# Reshaping an antibody interface against YgiN

The starting design is an antibody Fv that lies across the helices, strands and loops of quinol monooxygenase YgiN from Variovorax. Every structure and binding call here is computed, with nothing measured.

Target: MKRMIRYRLKADCVAENERLAAAVYEELRRVRPAGLRYATFRLDDGVSFVHLVSYEENTATDTLTSLASFKAFTAGVRDRCEDPPVTTELKEIGSYGFFDR

Starting design: VH: EVQLQESGPSLVKPSQTLSLTCSVTGDSVTTNFWSWIRKFPGNKLEYMGYISRSGRTAYHPSLKSRISITRDTSKNQYYLQLNSVTTEDTATYYCASLNSGVWGAGTTVTVSS VL: DIVLTQSPATLSVTPGDSVSLSCRASQSLDWDLHWYQQKSHESPRLLIKYVDQLESGIPSRFSGSGSGTDFTLSINSVETEDFGMYFCQQSLTPLYTFGGGTKLEIK

Structure prediction before any mutation:
């Protein structure tokens, strides 16, 4: 399963969003869950963000939601946004250096 | 404290336009995103659509040809307009901010001749 | 549309019983599942966001769990004020949808 989450923040929420996201990556490096691939990008407008998430076959879907840092990130994410976050299902048509085996 | 209150007619005839107003207090209509949701007889909830902080709208596909959500920043209100109503549009209509968990009290609209 | 199927449609219990309400999604939801309570003549009230995050002011006897397509709202030791309708809601896509609801009623 592969998904993209895109959202645009209120300008004064960018620093907080990045701090909360950084905490998620700190916890992920410690826990090192198998089968999860996760990346976060800030776009050139300085306020838009894209998250890519991928679960390998048979990976538990609660891998992110079980993390305390992820709960802290999601608790206020919609309040930080100008528009609601949008999740899009992705069909992989190629990968190099990301999802390839 | 954010409060939402719906207002509008309780009875609308078939083929007419249903127009509802949501009055927002405790927040600006431009600083949150605002939804219209309706509850049919039998307790089924339908998410009708929203207007975002930036003024962008999104609508349920089954309603896209008939629905409009707009706002007026000077009155701190946002609106639902539903054209060409039928008896199947009889419902309790709520304005809401789902990210805040705040809903209006709801207004019951009956579509009947 | 993402269809949310709630079961049972009605659950009759005595105060003090513990209960579980089911919500099944037509496609996998990561964290984008929320629970609402609606009592008679009241507006819906958010209980739980993002599967298992209890909203401020909600009693700790409410809890959420689940992943993928299967989600559960649990009420440990039902109190008389808990009777009413319960809805799950998805926020994976901007066209949010609600489940058909479970009515929790006194036996």
């Amino acid at each position: 399963m592969k998904r993209m989450i895109r959202y645009r923040l209120k300008a004064d929420c960018v620093a907080e969003n990045e701090r909360l996201a950084a905490a998620v990556y700190e916890e992920l490096r410690r826990v090192r869950p198998a089968g999860l691939r996760y990346a976060t990008f800030r776009l050139d407008d300085g306020v838009s963000f894209v998250h890519l998430v991928s679960y390998e076959e048979n990976t538990a879907t609660d891998t992110l939601t079980s993390l305390a840092s992820f709960k802290a990130f999601t608790a206020g994410v919609r309040d930080r946004c100008e528009d609601p976050p949008v999740t899009t299902e992705l069909k992989e048509i190629g990968s190099y250096g990301f999802f390839d085996r | 404290e954010v409060q939402l209150q719906e207002s509008g007619p309780s009875l609308v005839k078939p083929s007419q336009t249903l127009s509802l107003t949501c009055s927002v207090t405790g927040d600006s209509v431009t600083t949150n995103f605002w939804s219209w949701i309706r509850k049919f007889p039998g307790n089924k909830l339908e998410y009708m659509g929203y207007i975002s902080r930036s003024g962008r709208t999104a609508y349920h596909p089954s309603l896209k040809s008939r629905i409009s959500i707009t706002r007026d920043t000077s009155k701190n209100q946002y609106y639902l307009q539903l054209n060409s109503v039928t008896t199947e549009d009889t419902a309790t209509y709520y304005c809401a901010s789902l990210n805040s968990g705040v809903w209006g009290a709801g207004t019951t609209v009956t579509v009947s001749s | 549309d993402i269809v949310l199927t709630q079961s049972p449609a009605t659950l009759s219990v005595t105060p003090g019983d513990s209960v579980s309400l089911s919500c099944r999604a037509s496609q996998s939801l990561d964290w984008d599942l929320h629970w609402y309570q609606q009592k008679s003549h009241e507006s819906p009230r958010l209980l739980i966001k993002y599967v298992d995050q209890l909203e401020s002011g909600i009693p700790s006897r409410f809890s959420g769990s689940g992943s993928g397509t299967d989600f559960t709202l649990s009420i440990n030791s039902v109190e008389t004020e808990d009777f009413g309708m319960y809805f799950c809601q998805q926020s994976l896509t901007p066209l949010y949808t609600f489940g058909g609801g479970t009515k929790l009623e006194i036996k």

Numbering runs sequentially along each chain, not by an antibody scheme. The heavy chain meets the target loop around D83 and P84, mainly through CDR-H2. The light chain reaches from the target's R3 and T87, both in strands, to helical K71 and T74. Both chains touch target R78.

Each round tests mutations on the incumbent, the best design so far. They carry forward only if the variant beats it.

## CDR-H2 and the loop at D83

Round 1 combines heavy Y50I, S52G and S100W. Predicted binding verdict: worsened. Heavy Y50 rests on target P84 and heavy S52 hydrogen-bonds to target D83, while neither replacement holds a contact. The tryptophan at CDR-H3 position 100 finds no partner, just like the serine before it. Giving up a ring and a hydroxyl for so little probably explains the drop.

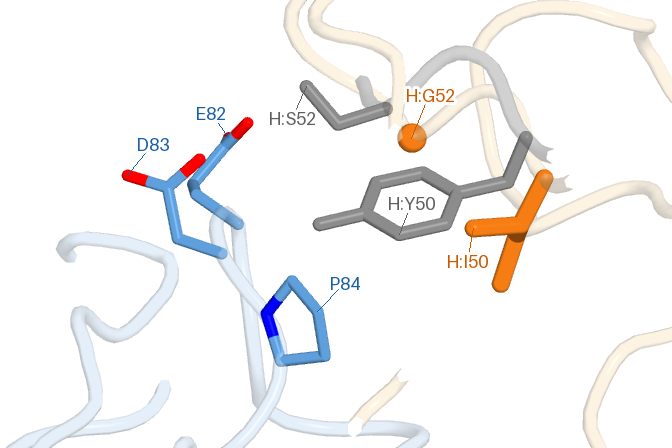
Heavy S52G and Y50I near target E82, D83 and P84, with old side chains gray, new ones orange and target residues blue. Only one of the repeated predictions is pictured each time, with dashes for its possible hydrogen bonds; only those that persist from model to model count as bonds in the text.

Round 2 brings heavy R53K, heavy R56A and light D30F. Predicted affinity falls. Heavy K53 still reaches the loop but lacks the arginine's main-chain hydrogen bond with target E82. Heavy A56 drops the salt bridge to target D83. In CDR-L1, F30 trades a salt bridge with target R3 for packing from M1 across to T65, which apparently cannot offset the polar losses.

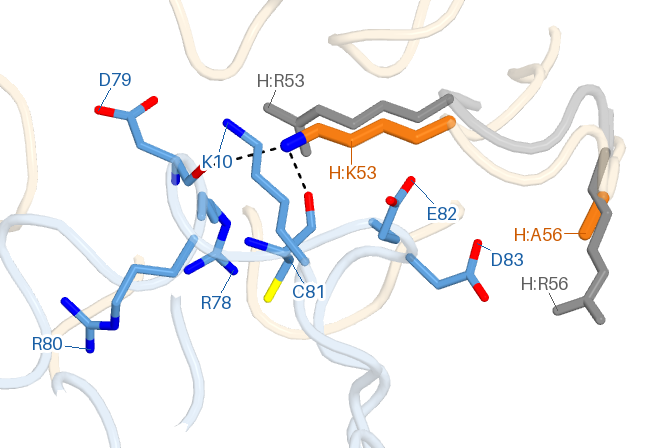
Heavy R53K and R56A beside target K10 and the R78 to D83 stretch.

In round 3, the variant with heavy T31D, heavy F33R and light L92K is expected to bind far more weakly than the incumbent. It cannot be placed reliably on the target, so there are no new contacts to read. In CDR-H1, T31 has no partner to lose, but F33 covers target P84. Light L92, in CDR-L3, lies against target R3 and T87. Charging these two greasy positions is a plausible cause.

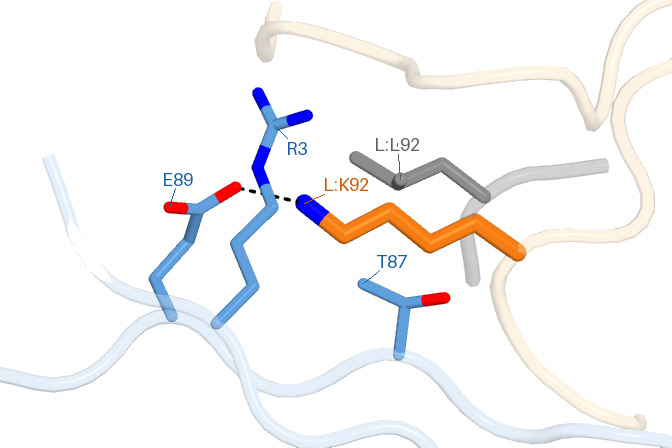
Light L92K with target R3, T87 and E89.

## The light chain along the helices

Round 4's variant, light Y50V with D52F in CDR-L2, is predicted to be a worse binder than the incumbent. The valine only grazes target T74, where the tyrosine packs. The phenylalanine leans on target K71 but cannot pair with its charge as the aspartate does. Either loss could be responsible.

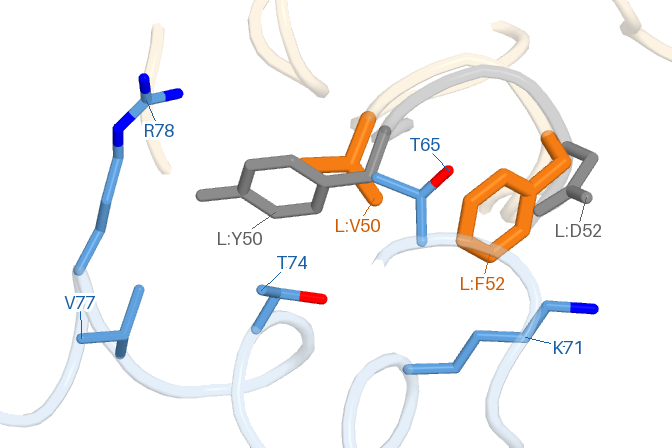
Light D52F and Y50V facing target K71, T74 and their helical neighbors.

With light D30E, S91Q and P94D in round 5, the binder is predicted to grip the target better. Light E30, one carbon longer than aspartate, keeps the salt bridge to target R3, adds a hydrogen bond to Y55 and touches T61. In CDR-L3, Q91 packs against target R78 and bonds to it through the backbone, where serine scarcely reaches. Light D94 sits on target V86 as the proline does. Extra reach may be the benefit, and all three mutations enter the incumbent.

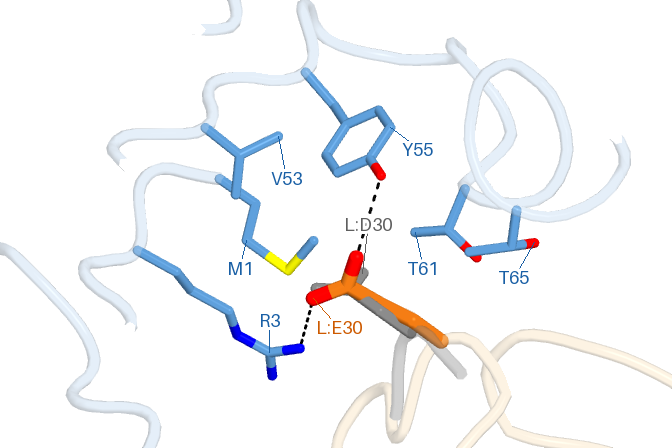
Light D30E among target R3, Y55, T61 and T65.

## Heavy 53 and its neighbors

Engineered into the incumbent in round 6, heavy R53F and light L92I loosen predicted binding. The phenylalanine keeps the main-chain bond with target E82 but cannot donate the arginine's hydrogen bonds to the target backbone at R78 and C81. Heavy N99 also lets go of target D79. Light I92 holds target T87 as leucine does, so suspicion falls on the heavy chain.

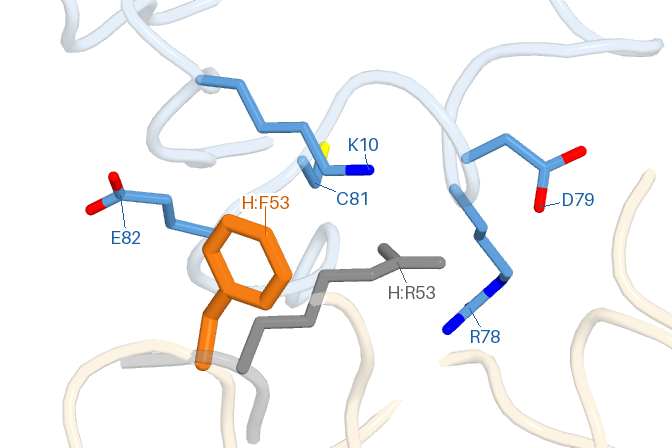
Heavy R53F near target K10, R78, D79, C81 and E82.

Round 7 tries heavy Y50F, S52Y and R53G. The computed verdict on binding: worsened. Heavy F50 still covers target P84. Heavy Y52 replaces the serine's hydrogen bonds to target E82 and D83 with packing on D83 and P84, and heavy G53 merely brushes E82. As in round 1, this loop seems to prefer a small hydrogen-bonding residue at heavy 52.

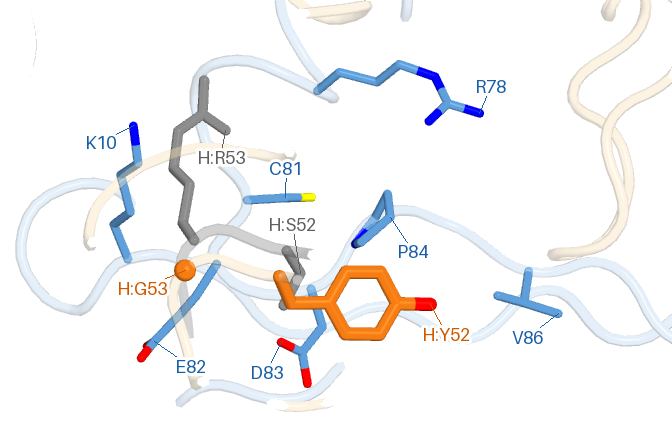
Heavy R53G and S52Y beside target K10, E82, D83 and P84.

## CDR-L3 and target R78

Round 8 introduces heavy F33Y with light D94R and Y96P. Modelled affinity drops sharply. Heavy Y33 adds hydrogen bonds to the target backbone from C81 to D83, but heavy R53 loses bonds to target R78 and E82. Light R94 hardly reaches target V86, and light P96 gives up the tyrosine's hydrogen bond to R78. The new hydroxyl may simply displace existing contacts while CDR-L3 loses its hold.

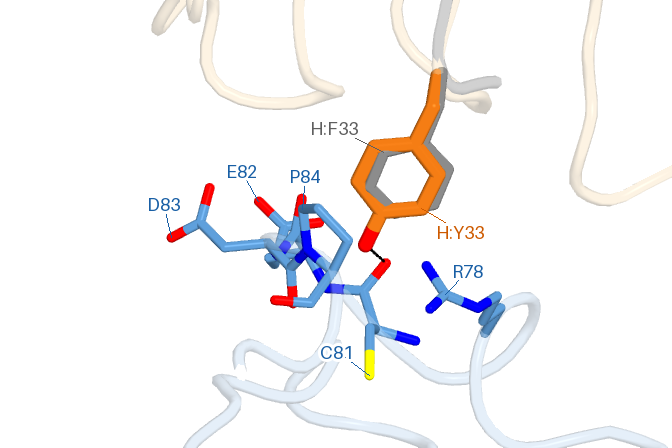
Heavy F33Y against target R78 and C81 through P84.

Round 9's light E30D and Y96L variant is predicted to bind far more weakly than the incumbent. Light D30 keeps the salt bridge to target R3 but falls short of Y55 and T61. Light L96 has no hydroxyl for target R78 and makes no lasting contact, although light D32 picks up a salt bridge there. Losing Y96 is common to this round and the previous one, which suggests it matters.

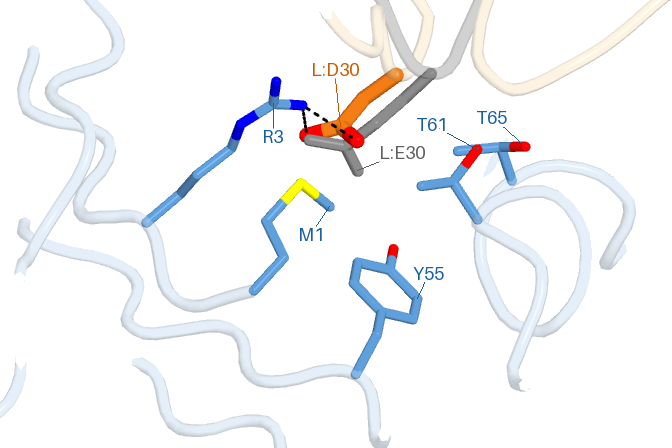
Light E30D with target R3, Y55, T61 and T65.

In round 10, light W31N, Q91D and L92I give what is modelled as a better binder than the incumbent. In CDR-L1, N31 gives up the tryptophan's packing on target F70 and K71, keeps T65 and hydrogen-bonds to T74. Light Y50 settles onto target T74 and A75. Light D91 adds a salt bridge to target R78, a natural partner for a carboxylate, and light I92 gains a backbone bond to target T87. Credit cannot be divided, and all three carry forward.

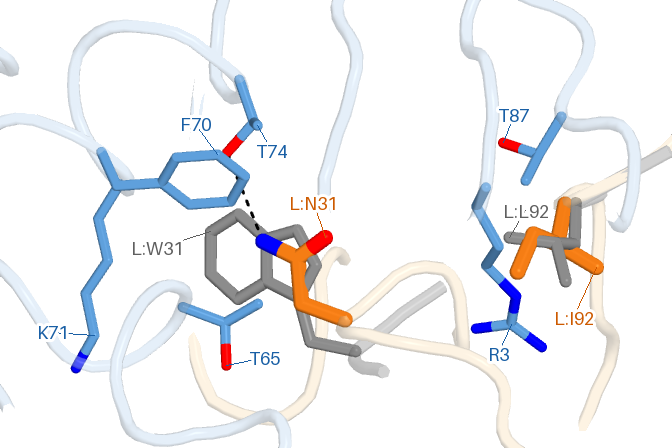
Light W31N and L92I with target T65, F70, K71, T74 and T87.

## Light 30 and the patch around R3

With heavy N99D and light E30Q in round 11, the predicted grip is worse. Heavy D99, in CDR-H3, stays on target R78 but loses the hydrogen bond to D79, an acid likely to repel it. Light Q30 forfeits its bonds to target R3 and Y55 and only skims the patch. Both changes alter charge, and either might be costly.

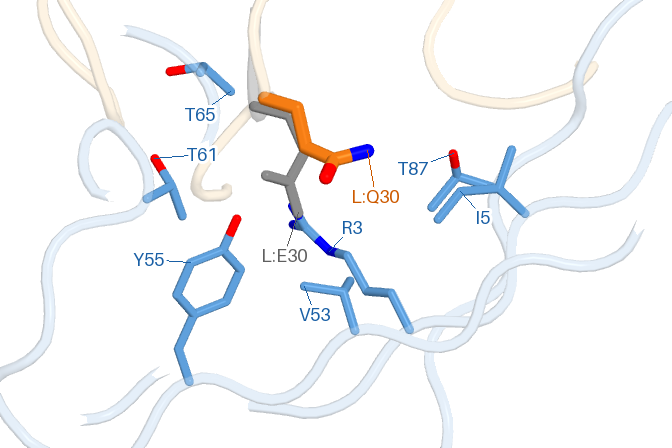
Light E30Q near target R3, I5, V53 and Y55.

Round 12 puts light E30L and I92L into the incumbent, roughly preserving predicted binding. Light L30 abandons target R3 and Y55 and packs against I5 instead, while light L92 keeps the same hold on target T87. Hydrophobic contact may be able to stand in for the salt bridge here. A tie leaves the incumbent in place.

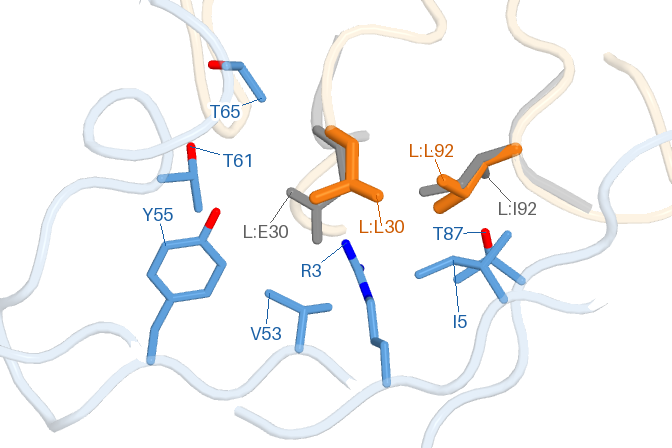
Light E30L and I92L with target R3, I5, Y55 and T87.

Round 13 repeats light E30L and I92L and adds heavy N32D. Predicted binding verdict: steady. Light L30 touches target I5 and T65, and light L92 stays on T87. Heavy 32, in CDR-H1, has no stable partner as either residue. Comparison with round 12 isolates N32D and shows no evident effect.

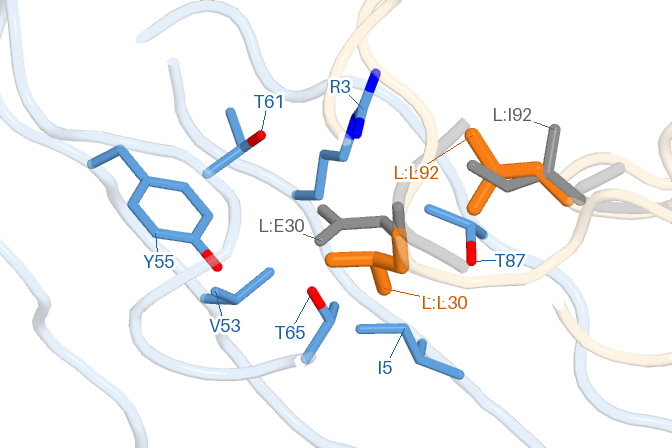
Light E30L and L92's replacement of I92 near target I5, T65 and T87.

## Around CDR-L2

Round 14 tests light Q27K and Q53E. Computed affinity holds about level. Light 27, in CDR-L1, is only loosely near target E89 either way, and light 53, in CDR-L2, only skims target K71 and A75. Opposite charges are close in both places, yet no salt bridge forms, which probably explains the tie.

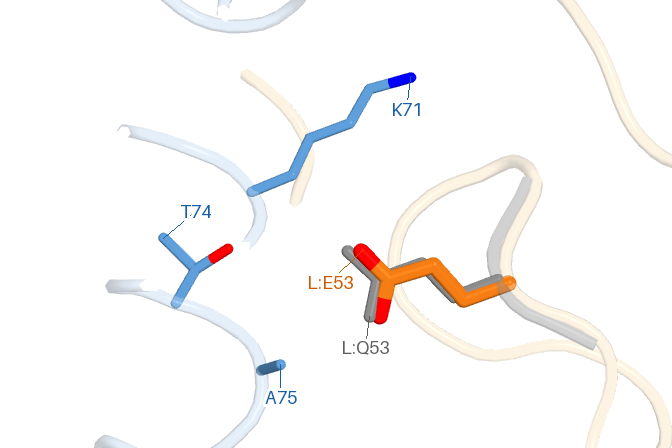
Light Q53E beside target K71, T74 and A75.

The round 15 variant, light K49V with Y96W, is expected to bind more weakly than the incumbent. Framework K49 has only a faint contact with target A75 to lose, though neighboring light Y50 also drops its bond to the target's T74 backbone. Light W96 packs on target R78 without the tyrosine's hydrogen bond. An aromatic ring alone appears insufficient.

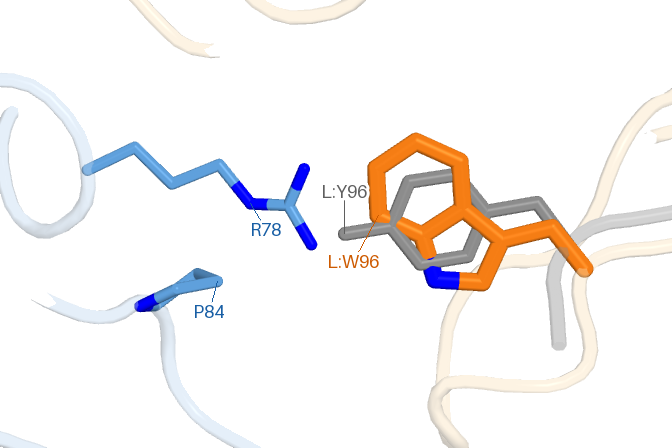
Light Y96W with target R78 and P84.

## The heavy chain from K10 to P84

In round 16, heavy F33Y with light L29E is predicted to make a far worse binder. Heavy Y33 bonds to the target backbone at R78 and C81 and keeps P84, but no longer packs against C81 or D83. Light E29 loses leucine's faint contact with target R3, and light E30 slips off target Y55 and T61. These shifts hardly explain so large a fall, though both rounds containing F33Y fare badly.

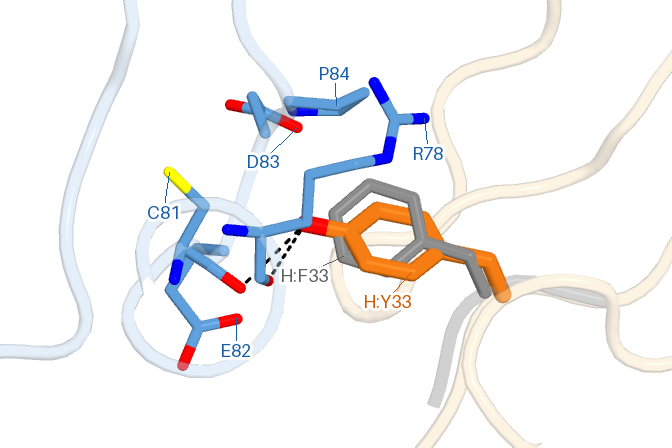
Heavy F33Y beside target R78, C81, D83 and P84.

With heavy R53E and light S28L in round 17, the modelled grip is about the same. The glutamate gives up arginine's bonds to target R78, D79 and C81, but turns a like-charge encounter with K10 into a salt bridge and keeps the E82 main-chain bond. In CDR-L1, L28 adds packing on target R3 and T61, while light E30 loses its salt bridge to R3. Gains and losses seem to cancel.

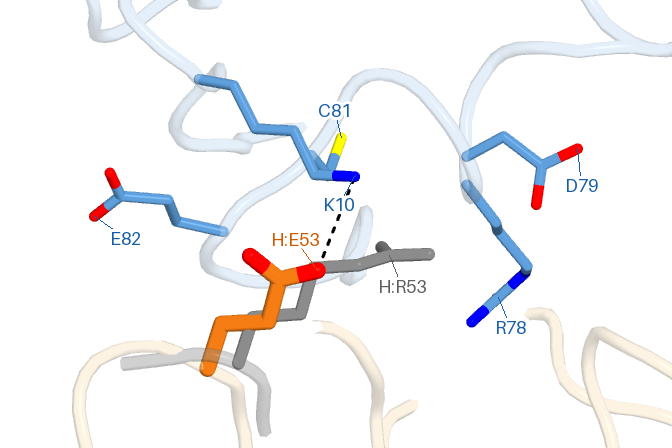
Heavy R53E between target K10, D79 and E82.

Engineered into the incumbent in round 18, heavy R56T and light I92L tighten predicted binding. Heavy T56 replaces a salt bridge to target D83 with a hydrogen bond, joining heavy S52 and S54 around that carboxylate. A short hydroxyl side chain may fit better than a long, flexible arginine, while still offering the bond that alanine cannot. Light L92's contacts are unchanged, which points toward R56T without proving it. Both mutations are kept.

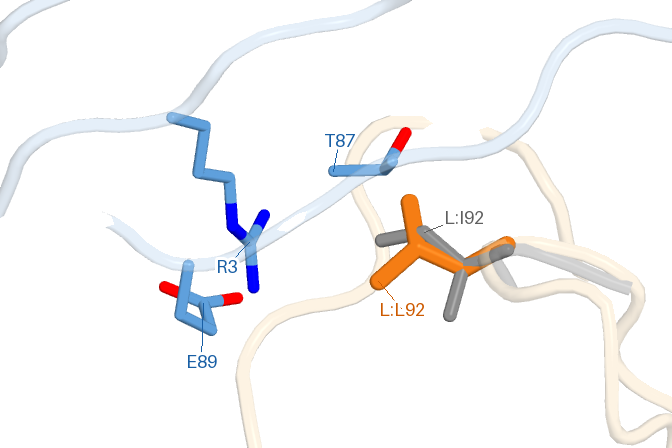
Light I92L with target R3, T87 and E89.

## The whole interface

The round 18 design is the best overall, with a confidently modelled interface and far stronger predicted binding than the start. It carries heavy R56T and light D30E, W31N, S91D and P94D, with light 92 back at leucine.

Final design: VH: EVQLQESGPSLVKPSQTLSLTCSVTGDSVTTNFWSWIRKFPGNKLEYMGYISRSGTTAYHPSLKSRISITRDTSKNQYYLQLNSVTTEDTATYYCASLNSGVWGAGTTVTVSS VL: DIVLTQSPATLSVTPGDSVSLSCRASQSLENDLHWYQQKSHESPRLLIKYVDQLESGIPSRFSGSGSGTDFTLSINSVETEDFGMYFCQQDLTDLYTFGGGTKLEIK

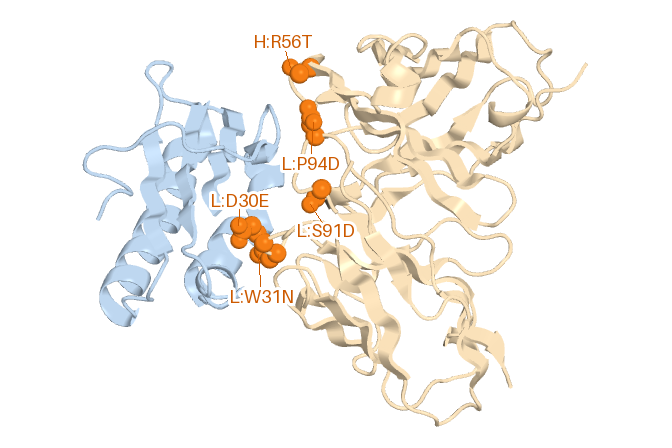
The final complex, with the target pale blue, the binder pale orange and side chains that differ from the start as orange spheres.

## What the target wants

Mutations arrive in groups, so these preferences are inferences. Around target D83, the predictions favor small hydroxyl residues at heavy 52, 54 and 56, with heavy F33 and Y50 covering P84. Heavy 53 does best as arginine or glutamate, keeping the main-chain bond to target E82 and pairing with a nearby charge. Target R78 favors an acid at light 91 and tyrosine at light 96, with heavy N99 bonding to target D79.

Light 30 suits glutamate reaching target R3 and Y55, or leucine packing on I5. Leucine or isoleucine at light 92 supports the backbone pairing with target T87. Along the helix, the predictions favor light N31 and Y50 at target T74 and light D52 opposite K71.

They argue against replacing light Y96 or heavy F33, putting an acid at heavy 99 or a lysine at light 92, and trading the polar contacts of heavy 52 and light 52 for bulk.